Engineer: The target is a bacterial cupin domain: MILNNKPKMLDTTIIENNWRSRGFSFELWEDPPGQIWKDFRHETDELFMLLEGEVILTVGNKTLKPAIGEEVLIPAGVDHTVQTSSTTGSRWYYGYKIRR

The starting nanobody, numbered sequentially along its chain, is: QVQLVESGGGLVQPGGSLRLSCAASGFTFSLDPMNWVRQPPGKGLEWVSDISGSGELTTYADSVEGRFTIIRDNDKKMVYLQMTSLKTEDTAVYYCARGRGPMARGNRLSYLDYEGQGTQVTVSS

Computed backbone of the complex, before any changes:
Amino acid sequence: MILNNKPKMLDTTIIENNWRSRGFSFELWEDPPGQIWKDFRHETDELFMLLEGEVILTVGNKTLKPAIGEEVLIPAGVDHTVQTSSTTGSRWYYGYKIRR
Amino acid sequence: QVQLVESGGGLVQPGGSLRLSCAASGFTFSLDPMNWVRQPPGKGLEWVSDISGSGELTTYADSVEGRFTIIRDNDKKMVYLQMTSLKTEDTAVYYCARGRGPMARGNRLSYLDYEGQGTQVTVSS
Repeated sequence: MILNNKPKMLDTTIIENNWRSRGFSFELWEDPPGQIWKDFRHETDELFMLLEGEVILTVGNKTLKPAIGEEVLIPAGVDHTVQTSSTTGSRWYYGYKIRR
Repeated sequence: QVQLVESGGGLVQPGGSLRLSCAASGFTFSLDPMNWVRQPPGKGLEWVSDISGSGELTTYADSVEGRFTIIRDNDKKMVYLQMTSLKTEDTAVYYCARGRGPMARGNRLSYLDYEGQGTQVTVSS
């Protein structure tokens, strides 16, 4: 991301409003170094966005290393794993499609 | 150290109301999803409701939807369960449980920590 070396790289309010306008919830999560969340599967679509640190994200049989600020869609019913770097923690947003 | 203290249970007649409280300390409360689970007499644990860290996303077991409301106050580090239209089958020990990871939509019981003693709700005429 060309702007990732600037002091204000992500505007939380803009991201939150965008996700909510598309019918998604908006939550913050933090992991310590080396945390692994395995075998997640959800009934609804999920959005993921890395805010700080490094993660390896698996979505089905694809492995991704998302950039800070890169939105990733995790489709409903697809197994996924979030693995935080062993040397740093991570902070990331997630949101689920609100069914109604 | 992590602490969860449930309160507000009691004896109530069918159709009555109760509000359960859960006081939390010893962790970053505002990130963790919070849950209510219950154990009816002679039965295993039954998941009741959860609420996301922000409080925006709530879900309920089919058996309580429309009657129970989960609420959190992140400033006071409290979770509540407002119960109305209580039935005898709601009789159980109710536990507040912390989610150990991001809010999970499946396998709800597998990511919960139970730290408190629970609070007894008895619904009988």

Analyst: All structures and effects on binding described here are computed, not measured.

Engineer: The first candidate is S52R+M103V. Binder S52, in CDR2, hydrogen-bonds to target E27, while binder M103 lies against target Y94 and makes backbone hydrogen bonds to Y94 and Y96. What happens?

Analyst: It comes out behind the starting design in the prediction, with no reliable binding arrangement. Arginine may be too long for the serine's place, or branched valine may disturb the backbone bonds, but the effects cannot be separated.

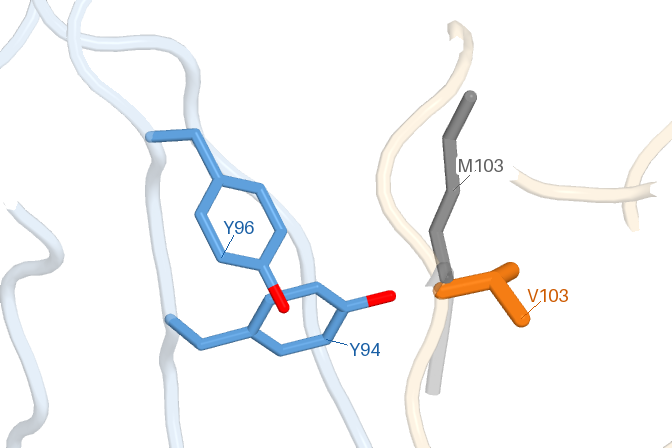
M103V beside target Y94 and Y96, with the old side chain gray, the new one orange and target residues blue. Dashes in these pictures mark polar contacts in a single prediction; some don't hold up in repeat predictions, and the text doesn't count them.

Engineer: What about E56H+R100Y? Binder E56 forms a salt bridge with R20 on a target helix, and binder R100 grazes target W29 and W37.

Analyst: Predicted binding is about the same, so the start remains the running best. Histidine rests against target R20 and hydrogen-bonds to it, perhaps compensating for the salt bridge. The tyrosine only brushes target W37, which loses its contact with binder Y111.

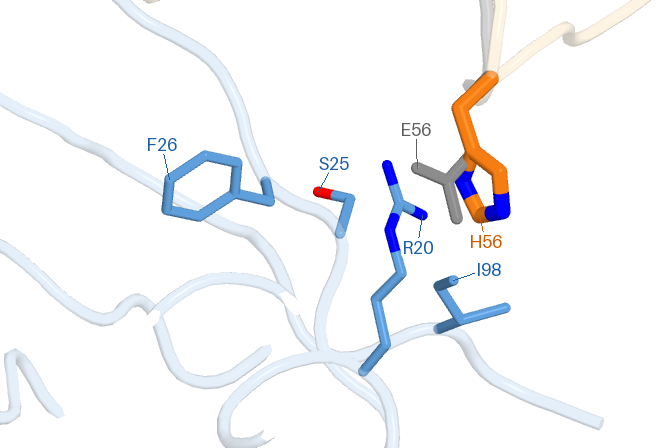
E56H with target R20, S25, F26 and I98.

Engineer: P33A+M103P changes a CDR1 proline that skims target W29, along with the methionine bonded to target Y94 and Y96. How does it fare?

Analyst: The pair is expected to reduce affinity, and its placement is uncertain. Proline has no backbone NH and restricts the chain's shape, which could spoil the bonding at binder position 103, though P33A may also contribute.

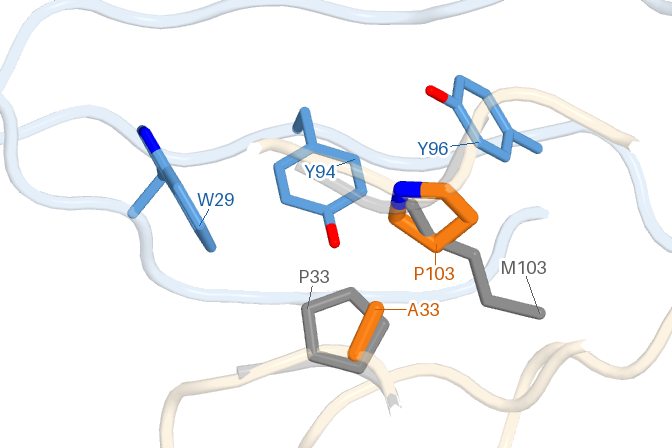
M103P and P33A with target W29, Y94 and Y96.

Engineer: Binder P102 sits among target W29, W37, F40, W92 and Y94. What does P102F do?

Analyst: The modelled interaction gets weaker, and no dependable pose emerges. Proline's compact ring probably fits this aromatic pocket in a way the larger phenylalanine cannot.

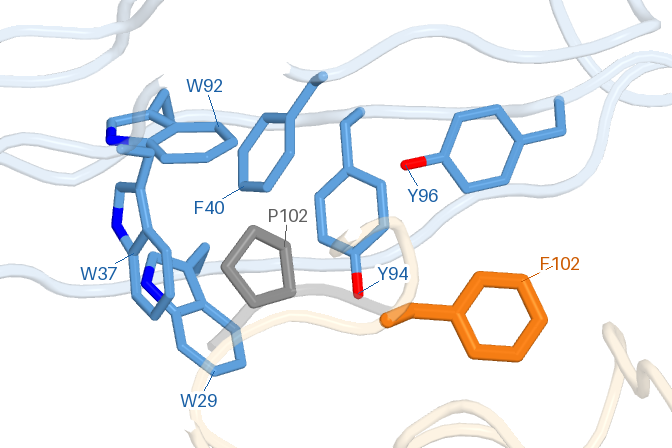
P102F among target W29, W37, F40, W92, Y94 and Y96.

Engineer: And D32Y, in CDR1, where the aspartate hardly reaches target W29?

Analyst: That comes out ahead in the prediction and becomes the running best. Tyrosine now lies against target W29, whose broad indole ring likely suits an aromatic neighbour better than a short, charged one.

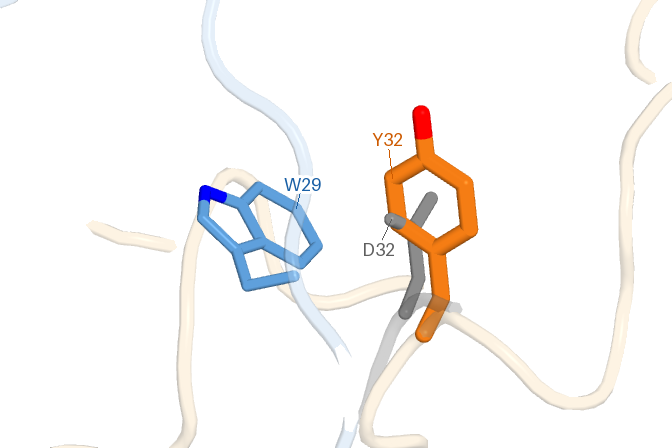
D32Y beside target W29.

Engineer: Binder G101 makes only glancing contact with target W29 and W37. What follows from G101R?

Analyst: It is predicted to be severely damaging, and the binder cannot be placed with confidence. Right beside binder P102, there may be little room for a side chain, or the backbone may need glycine's flexibility.

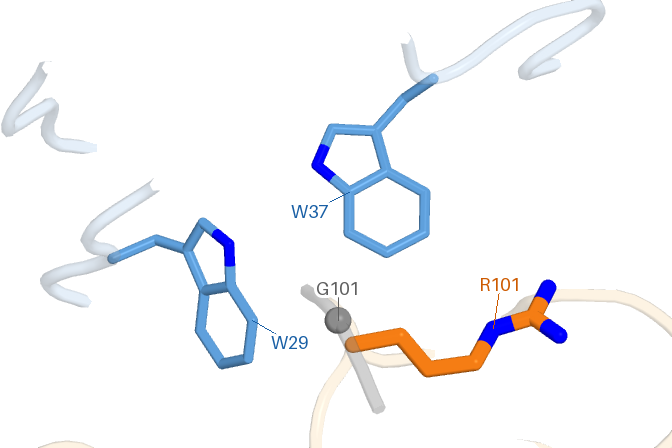
G101R with target W29 and W37.

Engineer: R100K changes the preceding residue, also at the fringe of target W29 and W37. Does it matter?

Analyst: It is expected to enhance affinity and is carried forward. Lysine still only grazes those tryptophans, while binder M103 gains packing against target Y94. The benefit may be indirect, since the lysine's own contacts do not explain it.

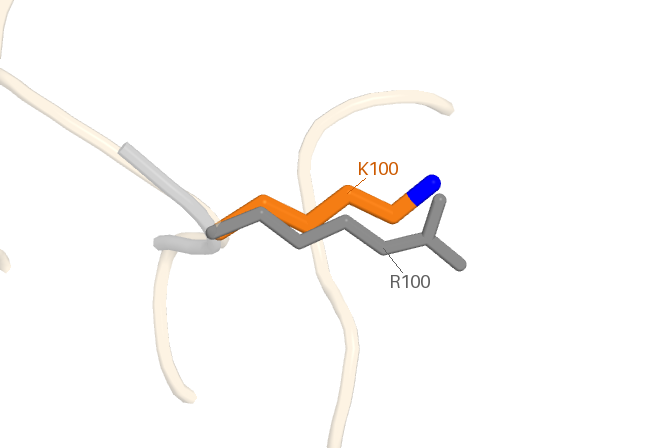
R100K, with no target residue near enough to be drawn.

Engineer: How about L31M+A104M? Binder L31 rests on target L28, W29 and E30, and binder A104 lightly touches target H42 and Y96.

Analyst: The pair is predicted to be tolerated, with no real change, so the running best stands. Binder M104 reaches target F40, but binder M31 gives up target L28, and binder M103 loses packing against target Y94. Gains and losses may cancel.

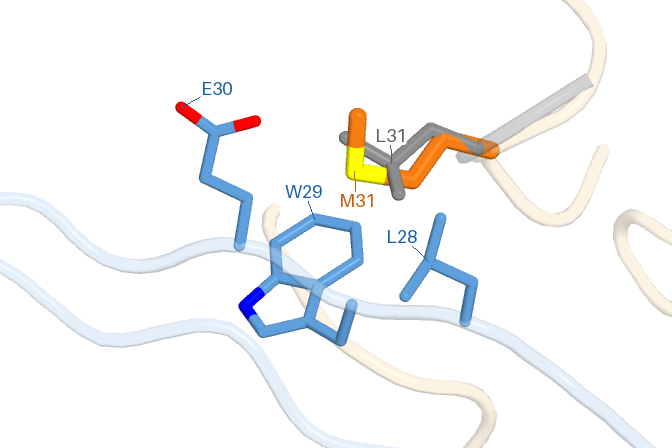
L31M against target L28, W29 and E30.

Engineer: Y32W+L57R replaces the tyrosine on target W29 and a CDR2 leucine lying against target S25 and Y96. What is the result?

Analyst: The modelled interaction gets much weaker, leaving no trustworthy structure to inspect. Tryptophan could be too bulky, or arginine could bring charge to a spot that favors a nonpolar group.

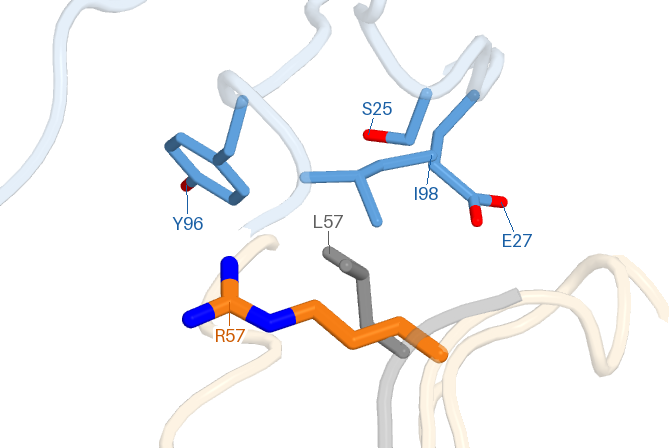
L57R with target S25, E27, Y96 and I98.

Engineer: Y32F+S52R alters that same tyrosine and the serine that hydrogen-bonds to target E27. Where does it land?

Analyst: Far behind in the prediction, without a settled pose. Phenylalanine removes only a hydroxyl, and both candidates containing S52R fall behind, so I suspect the arginine, although neither isolates it.

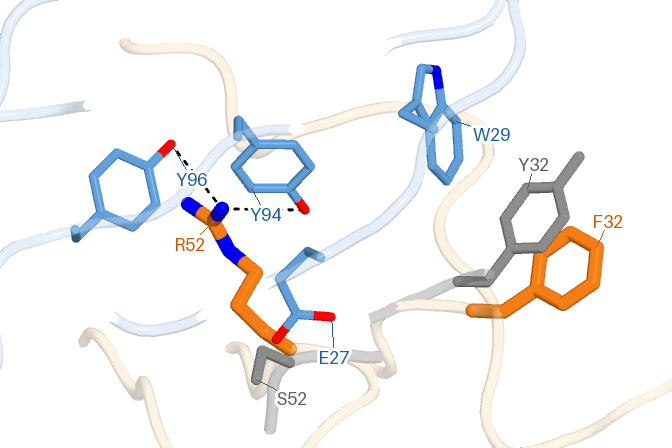
S52R and Y32F with target E27, W29, Y94 and Y96.

Engineer: What of L57A+M103N? The leucine touches target S25 and Y96, and the methionine has both packing and backbone bonds with target Y94 and Y96.

Analyst: This is expected to reduce affinity. Alanine keeps target Y96 but loses S25. Asparagine contacts target F40 in place of the two tyrosines, and binder Y111 leaves target W37. Losing the backbone bonds is a plausible cost, though the smaller alanine may share the blame.

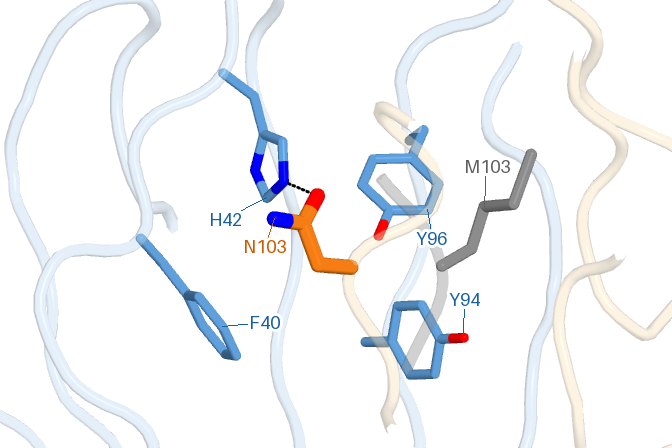
M103N with target F40, H42, Y94 and Y96.

Engineer: L31F puts an aromatic ring where leucine meets target L28, W29 and E30. How does that go?

Analyst: A large loss of affinity is predicted, and the binding geometry is unresolved. Since flexible methionine is tolerated here as part of a pair, the rigid ring may be the wrong shape for this target strand.

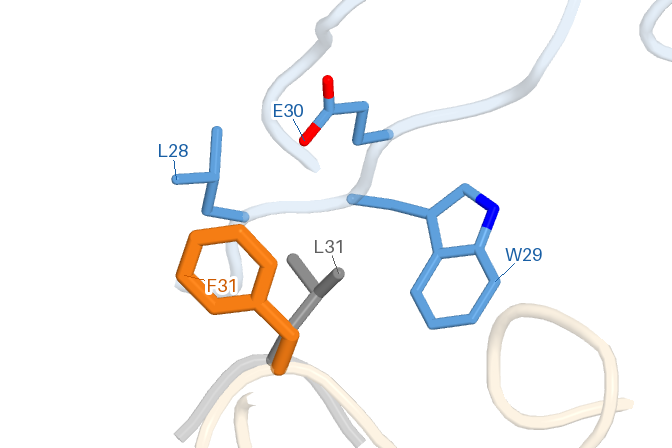
L31F beside target L28, W29 and E30.

Engineer: Consider E56D+R105P. Binder E56 bridges to target R20, touches S25, bonds to the F26 backbone and sits near the like-charged E27. Binder R105 just brushes target H42.

Analyst: The modelled interaction gets stronger, making this the running best. Aspartate keeps all those interactions, and proline settles against target Y96. Binder S54 gains a hydrogen bond to the target F26 backbone, while binder Y111 loses target W37. Proline may steady its loop, or the shorter acid may seat CDR2 better, but neither can take sole credit.

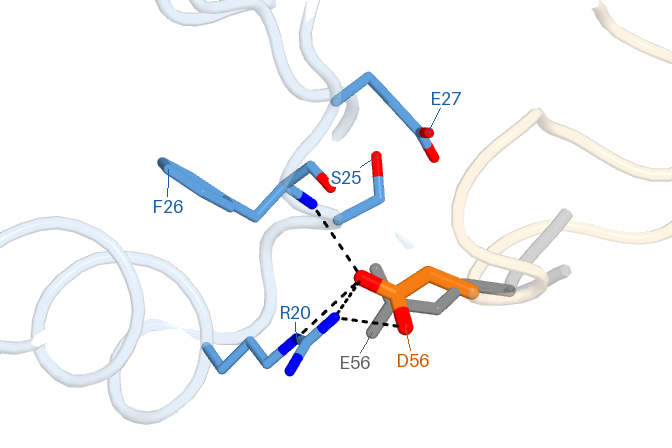
E56D with target R20, S25, F26 and E27.

Engineer: On this new background, what does G101R do at the glycine bordering target W29 and W37?

Analyst: Again it comes out far behind in the prediction. This time arginine lies against target W37 and F40, but binder M103 loses its packing on target Y94 and Y96. That suggests the loop accommodates the side chain only at the expense of existing contacts.

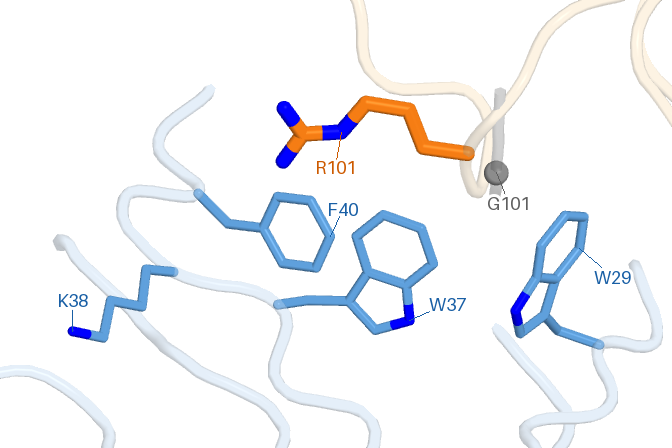
G101R with target W29, W37, K38 and F40.

Engineer: Binder G53, in CDR2, hydrogen-bonds through its backbone to target E27. What about G53Y?

Analyst: It is predicted to be highly damaging, and no convincing complex forms in the model. A large ring probably crowds the turn that binder residues 52 to 54 make around target E27.

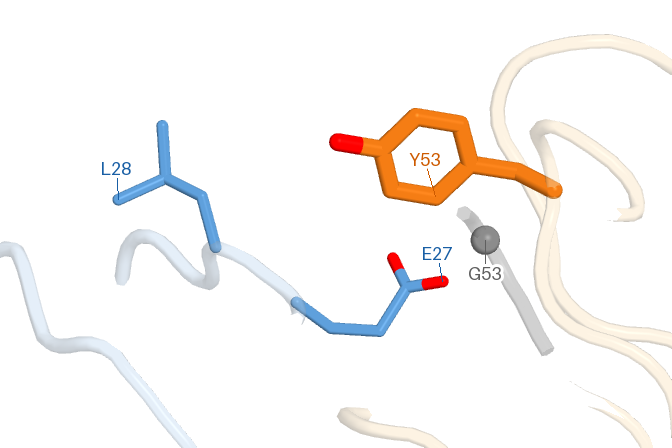
G53Y near target E27 and L28.

Engineer: D56W+P102W replaces the acid paired with target R20 and the proline in the target's aromatic pocket. What is the effect?

Analyst: Affinity is expected to drop sharply, and any new contacts are uncertain. Tryptophan cannot keep the salt bridge, and at binder position 102 it likely overfills the pocket, consistent with P102F.

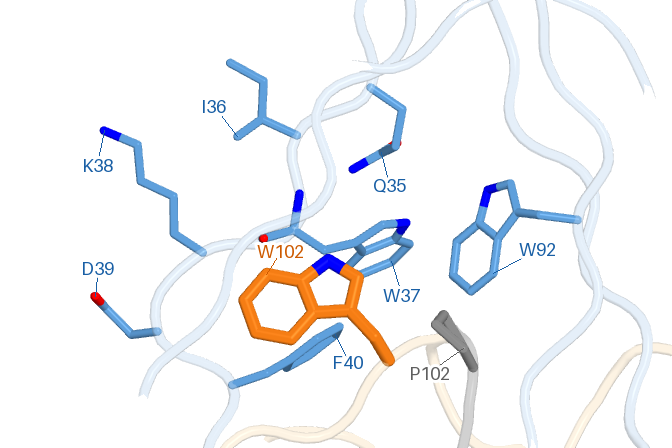
P102W laid onto the earlier design's pose, with target Q35, I36, W37, K38, D39, F40 and W92.

Engineer: And S52D alone, at the serine hydrogen-bonded to target E27?

Analyst: The modelled interaction becomes far weaker. Aspartate presses against target E27, putting two negative charges together where a hydrogen bond was. Binder L31, S54 and D56 also lose contacts with target E30, F26 and S25, respectively, so repulsion seems to disturb the surrounding interface too.

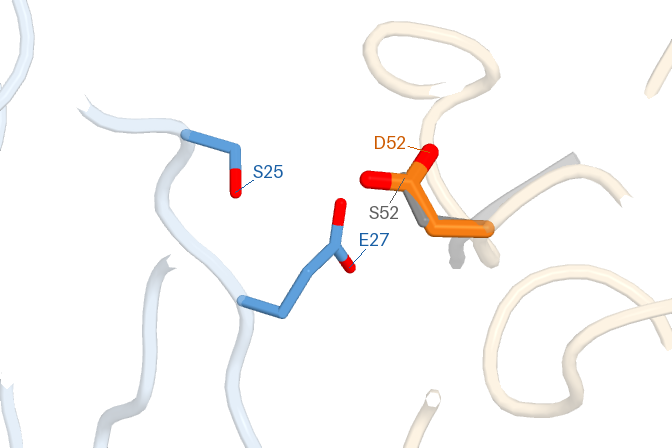
S52D with target S25 and E27.

Engineer: Y32D returns aspartate to the position where tyrosine rests on target W29. How does it compare?

Analyst: It falls far behind in the prediction. Aspartate scarcely reaches target W29, binder G53 and S54 lose hydrogen bonds to target E27 and F26, respectively, and binder M103 loses packing on target Y96. The tyrosine may therefore help position the whole binder.

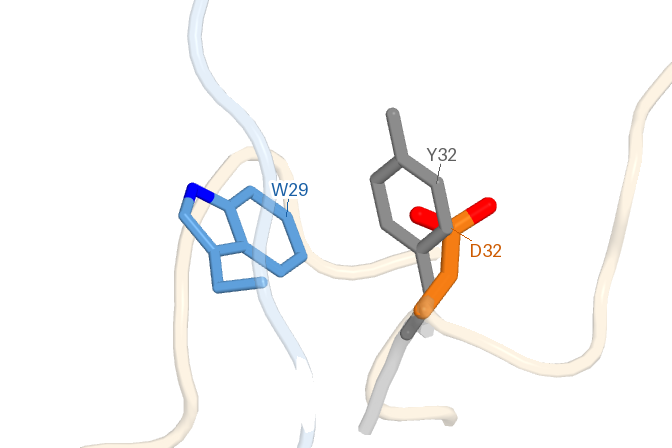
Y32D beside target W29.

Engineer: What about M103H+A104L? The methionine packs and bonds with target Y94 and Y96, while the alanine only skims target H42 and Y96.

Analyst: The pair is predicted to be advantageous and becomes the running best. Histidine keeps the backbone bonds and the packing on target Y94, leucine reaches target F40, and binder Y111 regains target W37. The added nonpolar contact may help, though the substitutions are not separated, and the earlier A104M pair reaches F40 with no net gain.

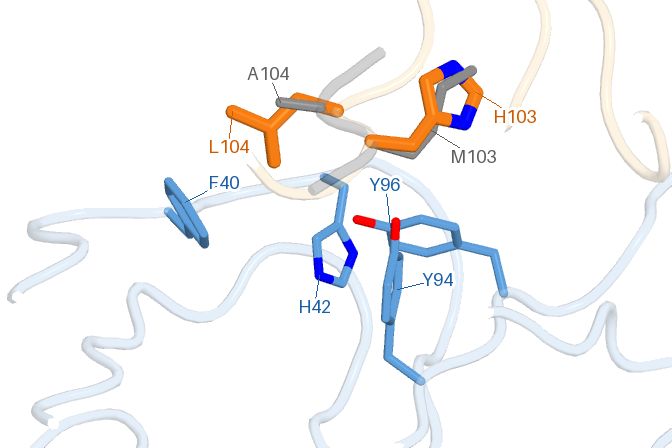
M103H and A104L with target F40, H42, Y94 and Y96.

Engineer: Which design is best overall?

Analyst: The one carrying D32Y+E56D+R100K+M103H+A104L+R105P, which comes out far ahead of the start in the prediction and has a confidently modelled interface: QVQLVESGGGLVQPGGSLRLSCAASGFTFSLYPMNWVRQPPGKGLEWVSDISGSGDLTTYADSVEGRFTIIRDNDKKMVYLQMTSLKTEDTAVYYCARGKGPHLPGNRLSYLDYEGQGTQVTVSS

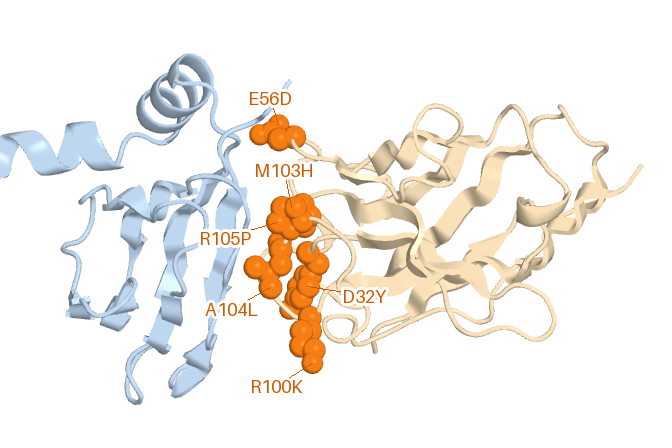
The whole final complex, with the target pale blue, the binder pale orange and side chains that differ from the start as orange spheres.

Engineer: So what does this target want from a binder?

Analyst: The predictions favor a compact proline at binder position 102, nestled among target W29, W37, F40, W92 and Y94, with glycine before it. Position 103 should preserve the backbone bonds to target Y94 and Y96, as methionine and histidine do. Around that core, binder K100, L104, P105 and Y111 cover target W37, F40 and Y96, and binder R108 bonds to the target R41 backbone.

In CDR1, they favor a nonpolar, nonaromatic residue such as leucine at 31 and tyrosine at 32, both against target W29. In CDR2, they favor small S52, G53 and S54 around target E27, a polar partner for target R20 at 56, which is aspartate in the best design, and leucine at 57 against target Y96.

They disfavor negative charge at binder positions 32 and 52, aromatic bulk at 31, 53 and 102, and arginine at 101. Arginine at 52 or 57 and valine, proline or asparagine at 103 also look unfavorable, though that evidence comes only from paired substitutions.